The target is a putative ATP-dependent zinc protease domain-containing protein from Crocinitomicaceae, and the sequence used here may be just one domain of it. The binding site is a patch of strands and their adjoining loops.

Target sequence: MKKQRPVIGKDDIADFPKFGLKDVRVKIDSGAYTSTIHCSKIKETDKGLLVVFLDKKEKGFNREEIIFPTYQQKRVRSSSGEMQERYIIKGDILLFGKKYNTEFTLSRRNLMRYPVLLGRKLLNNKFLIDTSLSNQSAKLKNSEK

Starting minibinder, 71 residues: GEEEDAEDAALLDTPVGRAKVDYFRENPVVKVRAYDRAKAQLSPADQALFDRWFYVVIREAAREDAEEEQQ

Predicted structure:
């Protein structure tokens, strides 16, 4: 018997084990293809892309400097017509007791209420979305104690 | 050059080198403070080798990861 996909709500709380981030607020953003994560620092170095995820106001912030030896870099035109750097890295997100590897676009801009927006590349064929719900993965994690 | 490439290949052609490539393939990030602490405990000569080892291992792991992705 094939297991049903978990139901995920409009938002949740998730961990990013390889980044050392715990209890991070995430928004389910089915209008976006690629997931995005807020970074207070993004710097190209001779060893790779130096990143600090989130900032001091965001739950889960750990101030760790992390180097990604491999990353994608694309230049894209903004709505204002300016060329901007777009960095993409791979990482794991823990939801419903399972790790999902996906790509994250790195954003220097505050993403408003959520430091992470989860897009369809992660969501497709893995979750059913019910926008009336909240924190479904977090609730499951607490009930397993 | 060519001498550096041969030296890099020799570093990879050890059981420890292969185990480290496998580790970084699964964990493709470097936490800077942990890296710096490990390096600081080495002699200056070994620090240079440590940086070279890291570079070689990460480059090989990234190459292998790209080859495993399929349509």
């Amino acid at each position: 018997m094939k297991k049903q996909r978990p139901v995920i709500g409009k938002d949740d709380i998730a961990d990013f084990p390889k980044f050392g981030l715990k209890d991070v607020r995430v928004k389910i953003d089915s209008g976006a293809y690629t997931s995005t994560i807020h970074c207070s620092k993004i710097k190209e170095t001779d060893k790779g892309l130096l990143v600090v995820f989130l900032d001091k106001k965001e739950k889960g912030f750990n101030r760790e400097e992390i180097i990604f030896p491999t990353y994608q870099q694309k230049r894209v035109r903004s709505s204002s017509g300016e060329m901007q750097e777009r960095y993409i890295i791979k990482g794991d997100i823990l939801l419903f007791g399972k790790k999902y590897n996906t790509e994250f676009t790195l954003s220097r801009r505050n993403l408003m209420r959520y430091p992470v927006l989860l897009g369809r590349k992660l969501l497709n064929n893995k979750f059913l979305i019910d926008t009336s719900l909240s924190n479904q993965s977090a609730k499951l994690k607490n009930s397993e104690k | 050059g060519e001498e550096e490439d041969a030296e890099d290949a020799a570093l990879l052609d050890t059981p420890v080198g292969r185990a480290k490539v496998d580790y970084f393939r699964e964990n493709p990030v470097v936490k800077v403070r942990a890296y710096d602490r490990a390096k600081a405990q080495l002699s200056p000569a070994d620090q240079a080798l440590f940086d070279r080892w890291f570079y070689v291992v990460i480059r090989e792991a990234a190459r292998e990861d790209a080859e495993e992705e399929q349509q």

The site centres on the target's Ile66 to Phe68 strand. At the start, binder Val30 and Val32 form backbone hydrogen bonds with target Ile67 and Glu65, while the binder's fourth helix lies against target Lys47, Pro69 and Thr70.

All structures and outcomes here are computed predictions, untested by experiment. Each round makes one or more substitutions in the best binder so far, called the reference.

## Round 1: positions 28 and 33

What does P28M+R33H do? It scores about level with the start, which remains the reference. In the binder's loop, Met28 only grazes target Phe68 and Pro69, much as proline does. In the third helix, His33 gives up arginine's faint contact with target Glu64. The pose shifts, and binder Lys31 settles against that glutamate.

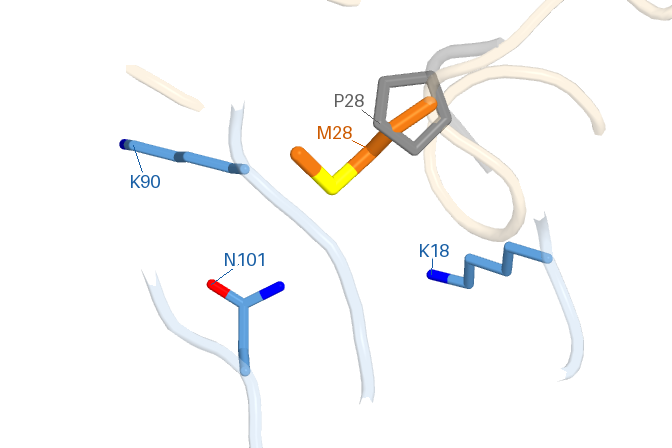
P28M near target Lys18, Lys90 and Asn101, with the old side chain gray, the new one orange and target residues blue. Only one of the repeated predictions is pictured each time, with dashes for its possible hydrogen bonds; only those that persist from model to model count as bonds in the text.

## Round 2: positions 62 and 65

How does A62L+D65Q fare in the fourth helix? The pair scores above the start and becomes the reference. Binder Leu62 rests on target Thr70, as alanine does, and position 65 has no stable contact either way. A larger nonpolar surface or the removal of a negative charge may help, but the contacts do not explain the gain.

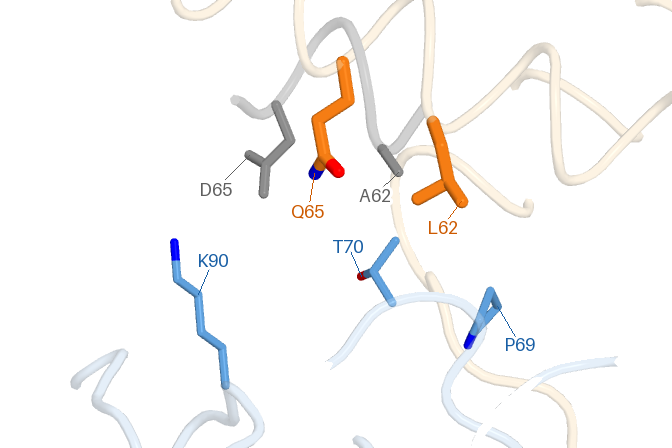
A62L+D65Q with target Pro69, Thr70 and Lys90.

## Round 3: positions 30 and 55

What follows from V30G+Y55D? The variant scores far below the reference and cannot be placed reliably on the target. In the reference, binder Val30 pairs its backbone with target Ile67, and binder Tyr55 leans on target Lys47. Glycine may leave the pairing loop too flexible, though this round cannot separate the substitutions.

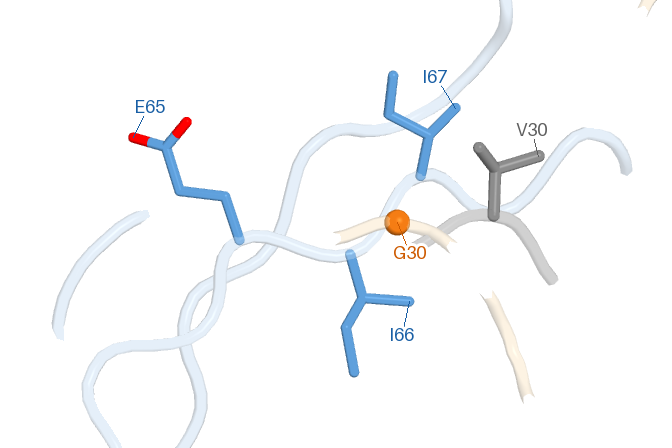
V30G beside target Glu65, Ile66 and Ile67.

## Round 4: positions 29 and 55

How does V29N+Y55D compare? It scores far above the reference, and both substitutions are kept. In the fourth helix, Asp55 replaces tyrosine's packing on target Lys47 with a salt bridge. In the loop, Asn29 retains valine's contact with target Phe68 but not Ile66.

Binder Ile58 now meets target Lys47, Gln65 takes over from Leu62 against target Thr70, and binder Arg33 loses a salt bridge to target Glu64. The new charge pair plausibly helps, although neither substitution is isolated. Since Y55D appears in both rounds, V30G looks the likelier problem in round 3.

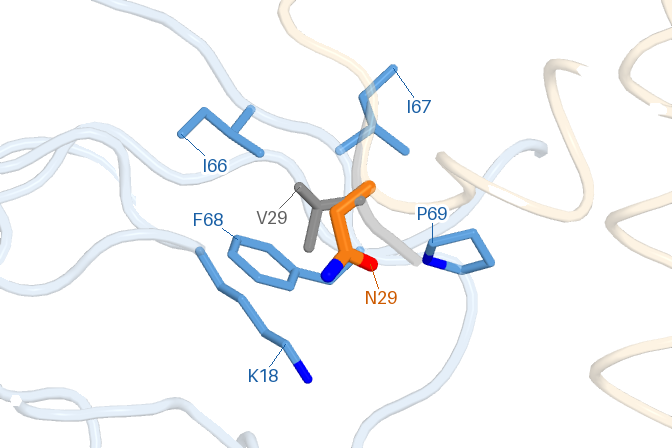
V29N with target Lys18 and Ile66 through Pro69.

## Round 5: positions 29 and 33

Where does N29R+R33N land? It scores far below the reference, with no dependable pose. Beforehand, binder Asn29 lies against target Phe68, and binder Arg33 brushes target Arg63 and Glu64. A long, positive side chain at 29 might sit poorly near target Lys18, but either substitution could be responsible.

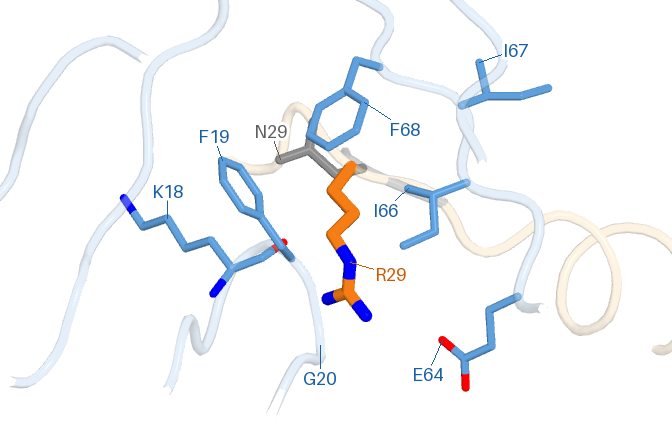
N29R among target residues including Lys18, Ile66 and Phe68.

## Round 6: position 62

What does L62R do alone? It scores above the reference and is carried forward. Where leucine only skims target Pro69 and Thr70, Arg62 hydrogen-bonds to the Pro69 backbone. Arginine's reach and donor groups seem well suited to this loop's carbonyl oxygen. Along the same helix, binder Phe54 gains packing on target Pro69, and Gln65 bonds to the backbone of target Tyr71.

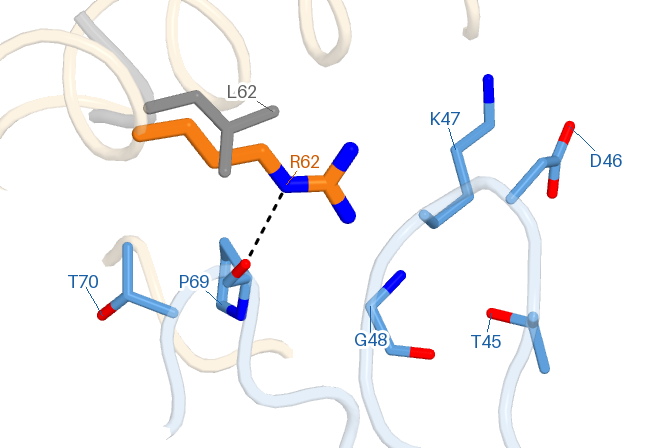
L62R with target Thr45 through Gly48, Pro69 and Thr70.

## Round 7: position 32

How does the design respond to V32Y? It scores far below the reference. Binder Val32, in the third helix, pairs its backbone with target Glu65 and nestles against Glu65 and Ile67. Tyrosine yields no trustworthy pose, which suggests its ring is hard to fit so near the paired backbones.

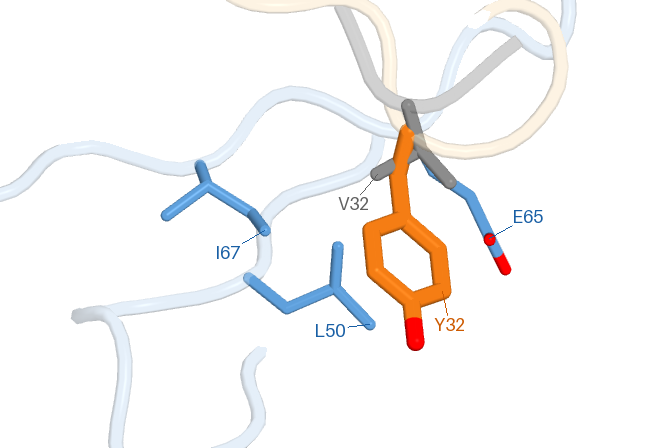
V32Y beside target Leu50, Glu65 and Ile67.

## Round 8: positions 30 and 32

What about V30L+V32K? This pair scores far below the reference. Both backbone pairings survive, and binder Lys32 reaches target Leu50 as well as Glu65 and Ile67. However, Leu30 lacks valine's packing on target Ile67, and binder Phe54 comes off target Pro69. The cost may lie in that lost packing or in placing a charge beside nonpolar side chains.

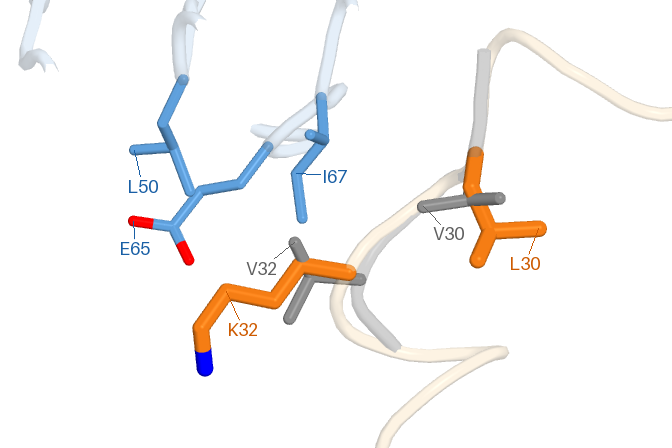
V30L+V32K with target Leu50, Glu65 and Ile67.

## Round 9: positions 28 and 30

How does P28I+V30M fare in the loop? It scores below the reference. Binder Ile28 sits more firmly on target Pro69 than proline does, and Arg62 gains a bond to the backbone of target Lys47. Met30 keeps the backbone pairing with target Ile67 but loses the packing, while Phe54 leaves target Pro69. These losses appear to outweigh the additions.

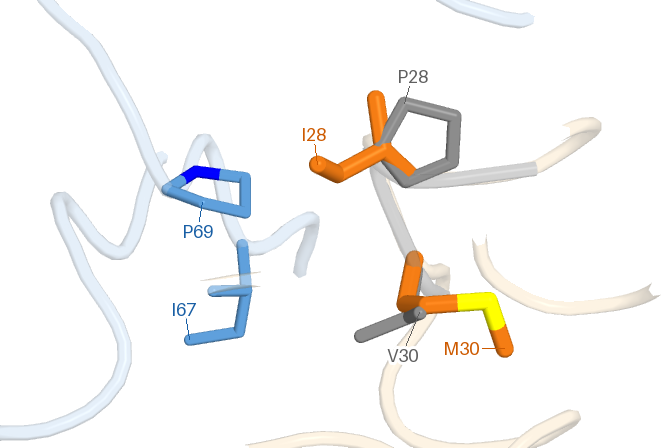
P28I+V30M with target Ile67 and Pro69.

## Round 10: position 54

What is the effect of F54E? The variant scores far below the reference, and its placement becomes uncertain. Binder Phe54 normally lies across target Lys47 and Pro69. Although glutamate could in principle pair with the lysine, this spot seems to favor a broad nonpolar face against the lysine's hydrocarbon stem and the proline ring.

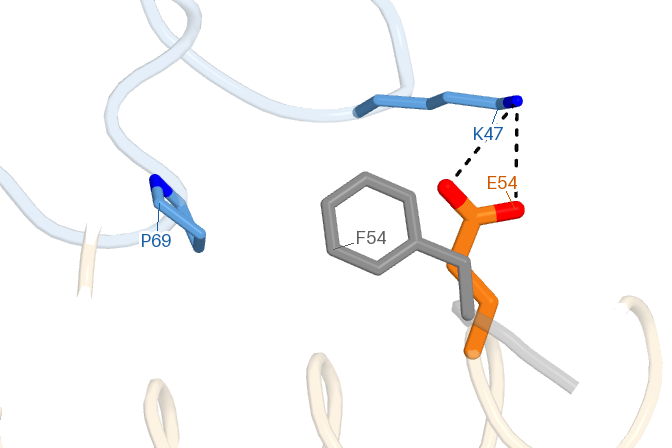
F54E beside target Lys47 and Pro69.

## Round 11: positions 33 and 61

Where does R33F+A61T stand? It scores far below the reference. Binder Arg33 has a salt bridge to target Glu64 in the current reference, whereas Phe33 finds no lasting contact. In the fourth helix, Thr61 turns alanine's light touch on target Thr70 into packing. Binder Val30 loses its packing on target Ile67, and Gln65 its bond to target Tyr71. Any of these losses could contribute.

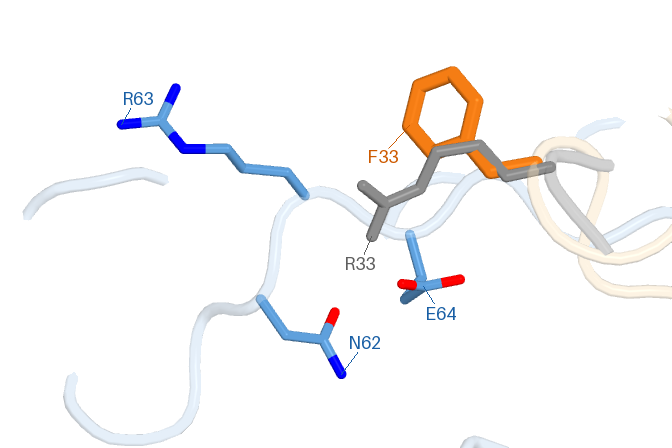
R33F near target Asn62, Arg63 and Glu64.

## Round 12: position 30

What happens with V30W? The design scores far below the reference. Trp30 preserves the backbone pairing with target Ile67 but not the side-chain fit. Binder Lys31 gains contact with target Glu64, while binder Phe54 loses its packing on target Pro69 and Arg62 its bond there. The bulky ring probably disturbs how the fourth helix is seated.

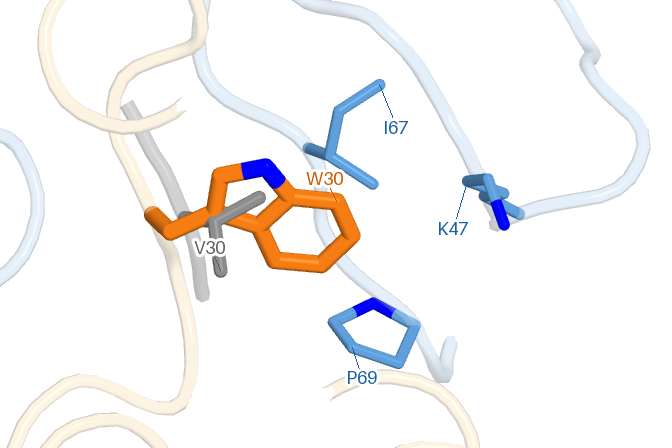
V30W with target Lys47, Ile67 and Pro69.

## Round 13: positions 61 and 65

How does A61S+Q65R compare? It scores below the reference. Unlike alanine, Ser61 rests on target Pro69 and hydrogen-bonds to Thr70. Binder Arg65 lies against target Tyr71 and bonds to the Pro69 backbone, replacing glutamine's Thr70 packing and Tyr71 bond.

Binder Pro28 also gains packing on target Pro69, but Arg62 loses its bond there, and Val30 its packing on target Ile67. The two arginines may be competing for one carbonyl.

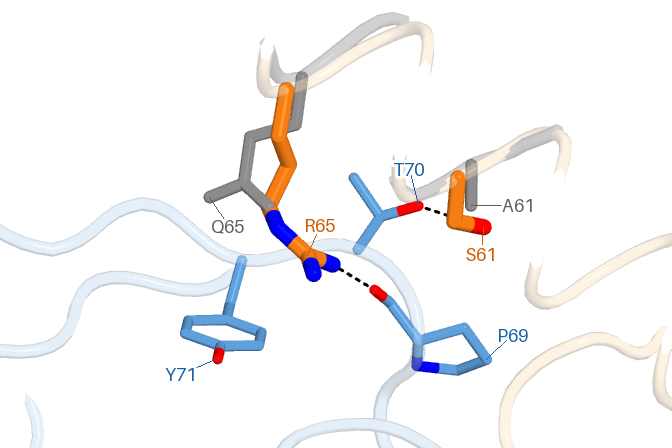
A61S+Q65R near target Pro69, Thr70 and Tyr71, with the old binder laid onto the new pose.

## Round 14: positions 32 and 33

What comes of V32Y+R33H? It scores far below the reference and gives no reliable pose. The substitutions replace the binder valine that fits against target Glu65 and Ile67, and the arginine that pairs with target Glu64. V32Y alone has the same outcome, so tyrosine is probably explanation enough.

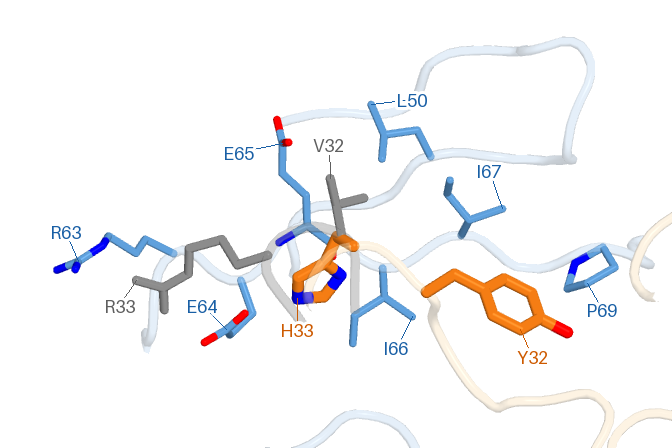
V32Y+R33H laid onto the earlier design's pose, near target Leu50, Arg63 through Ile67, and Pro69.

## Round 15: positions 58 and 61

How does I58Y+A61S fare? The pair scores far below the reference. In the fourth helix, Tyr58 covers target Lys47 and Pro69 as isoleucine does, and Ser61, like alanine, hardly reaches the target. Binder Val30 loses its packing on target Ile67. The larger ring may nudge the binder out of position, but the contacts explain little of so large a drop.

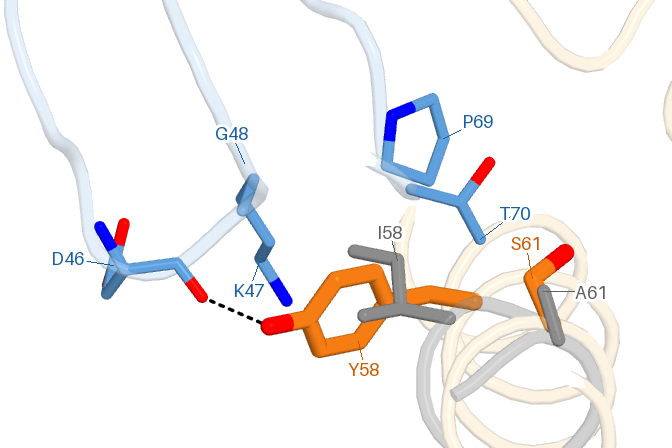
I58Y+A61S with target Asp46 through Gly48, Pro69 and Thr70.

## Round 16: positions 31 and 55

What does K31Y+D55G do? It scores far below the reference. Where lysine makes only glancing contacts, binder Tyr31 lies on target Glu64 and Ile66 and bonds to the backbone of target Lys18, Phe19 and Gly20. Binder Asn29, Val30 and Gln65 gain interactions too.

Yet Gly55 loses the salt bridge to target Lys47, Val30 its packing on target Ile67, and Phe54 its packing on target Pro69. Glycine may also weaken the helix. The added contacts apparently cannot compensate.

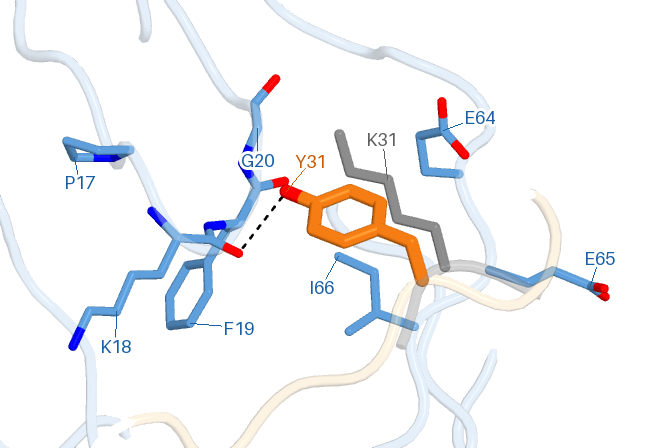
K31Y with target Pro17 through Gly20 and Glu64 through Ile66.

## What this target wants

The best design is the reference from round 6, V29N+Y55D+A62R+D65Q relative to the start. It scores far above the starting binder, and its interface is predicted with confidence.

Final sequence: GEEEDAEDAALLDTPVGRAKVDYFRENPNVKVRAYDRAKAQLSPADQALFDRWFDVVIREARREQAEEEQQ

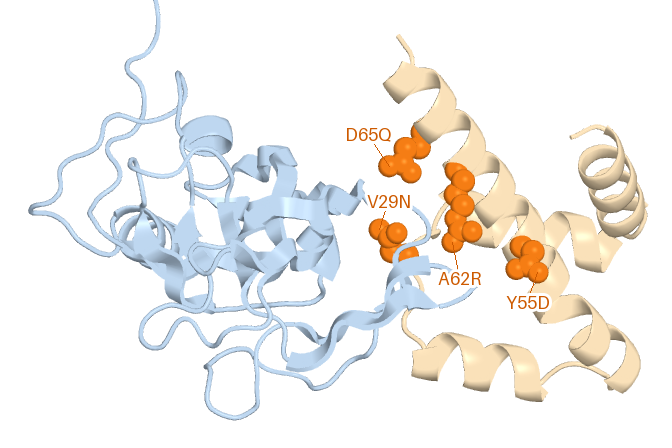
The whole final complex, with the target pale blue, the binder pale orange and side chains that differ from the start as orange spheres.

The predictions favor compact valines at binder positions 30 and 32, combining backbone pairing with close packing at target Ile67 and Glu65. Backbone bonds alone seem insufficient, since every variant replacing either valine scores lower, even when those bonds persist. Binder Phe54 and Ile58 supply nonpolar cover for target Lys47 and Pro69.

Around this core, the favored side chains are polar. Binder Asp55 pairs with target Lys47, binder Arg62 and Gln65 reach the backbone of target Pro69 and Tyr71, and binder Asn29 rests on target Phe68. Of these, only Arg62 is shown to help on its own. Binder Arg33 pairs with target Glu64, though its importance is less certain.

The predictions argue against aromatic bulk at 30 or 32 and an acid at 54. Paired substitutions also cast doubt on glycine at 30 or 55, lysine at 32, tyrosine at 58 and arginine at 29 or 65. Overall, they favor preserving the central packing over adding contacts at its edges.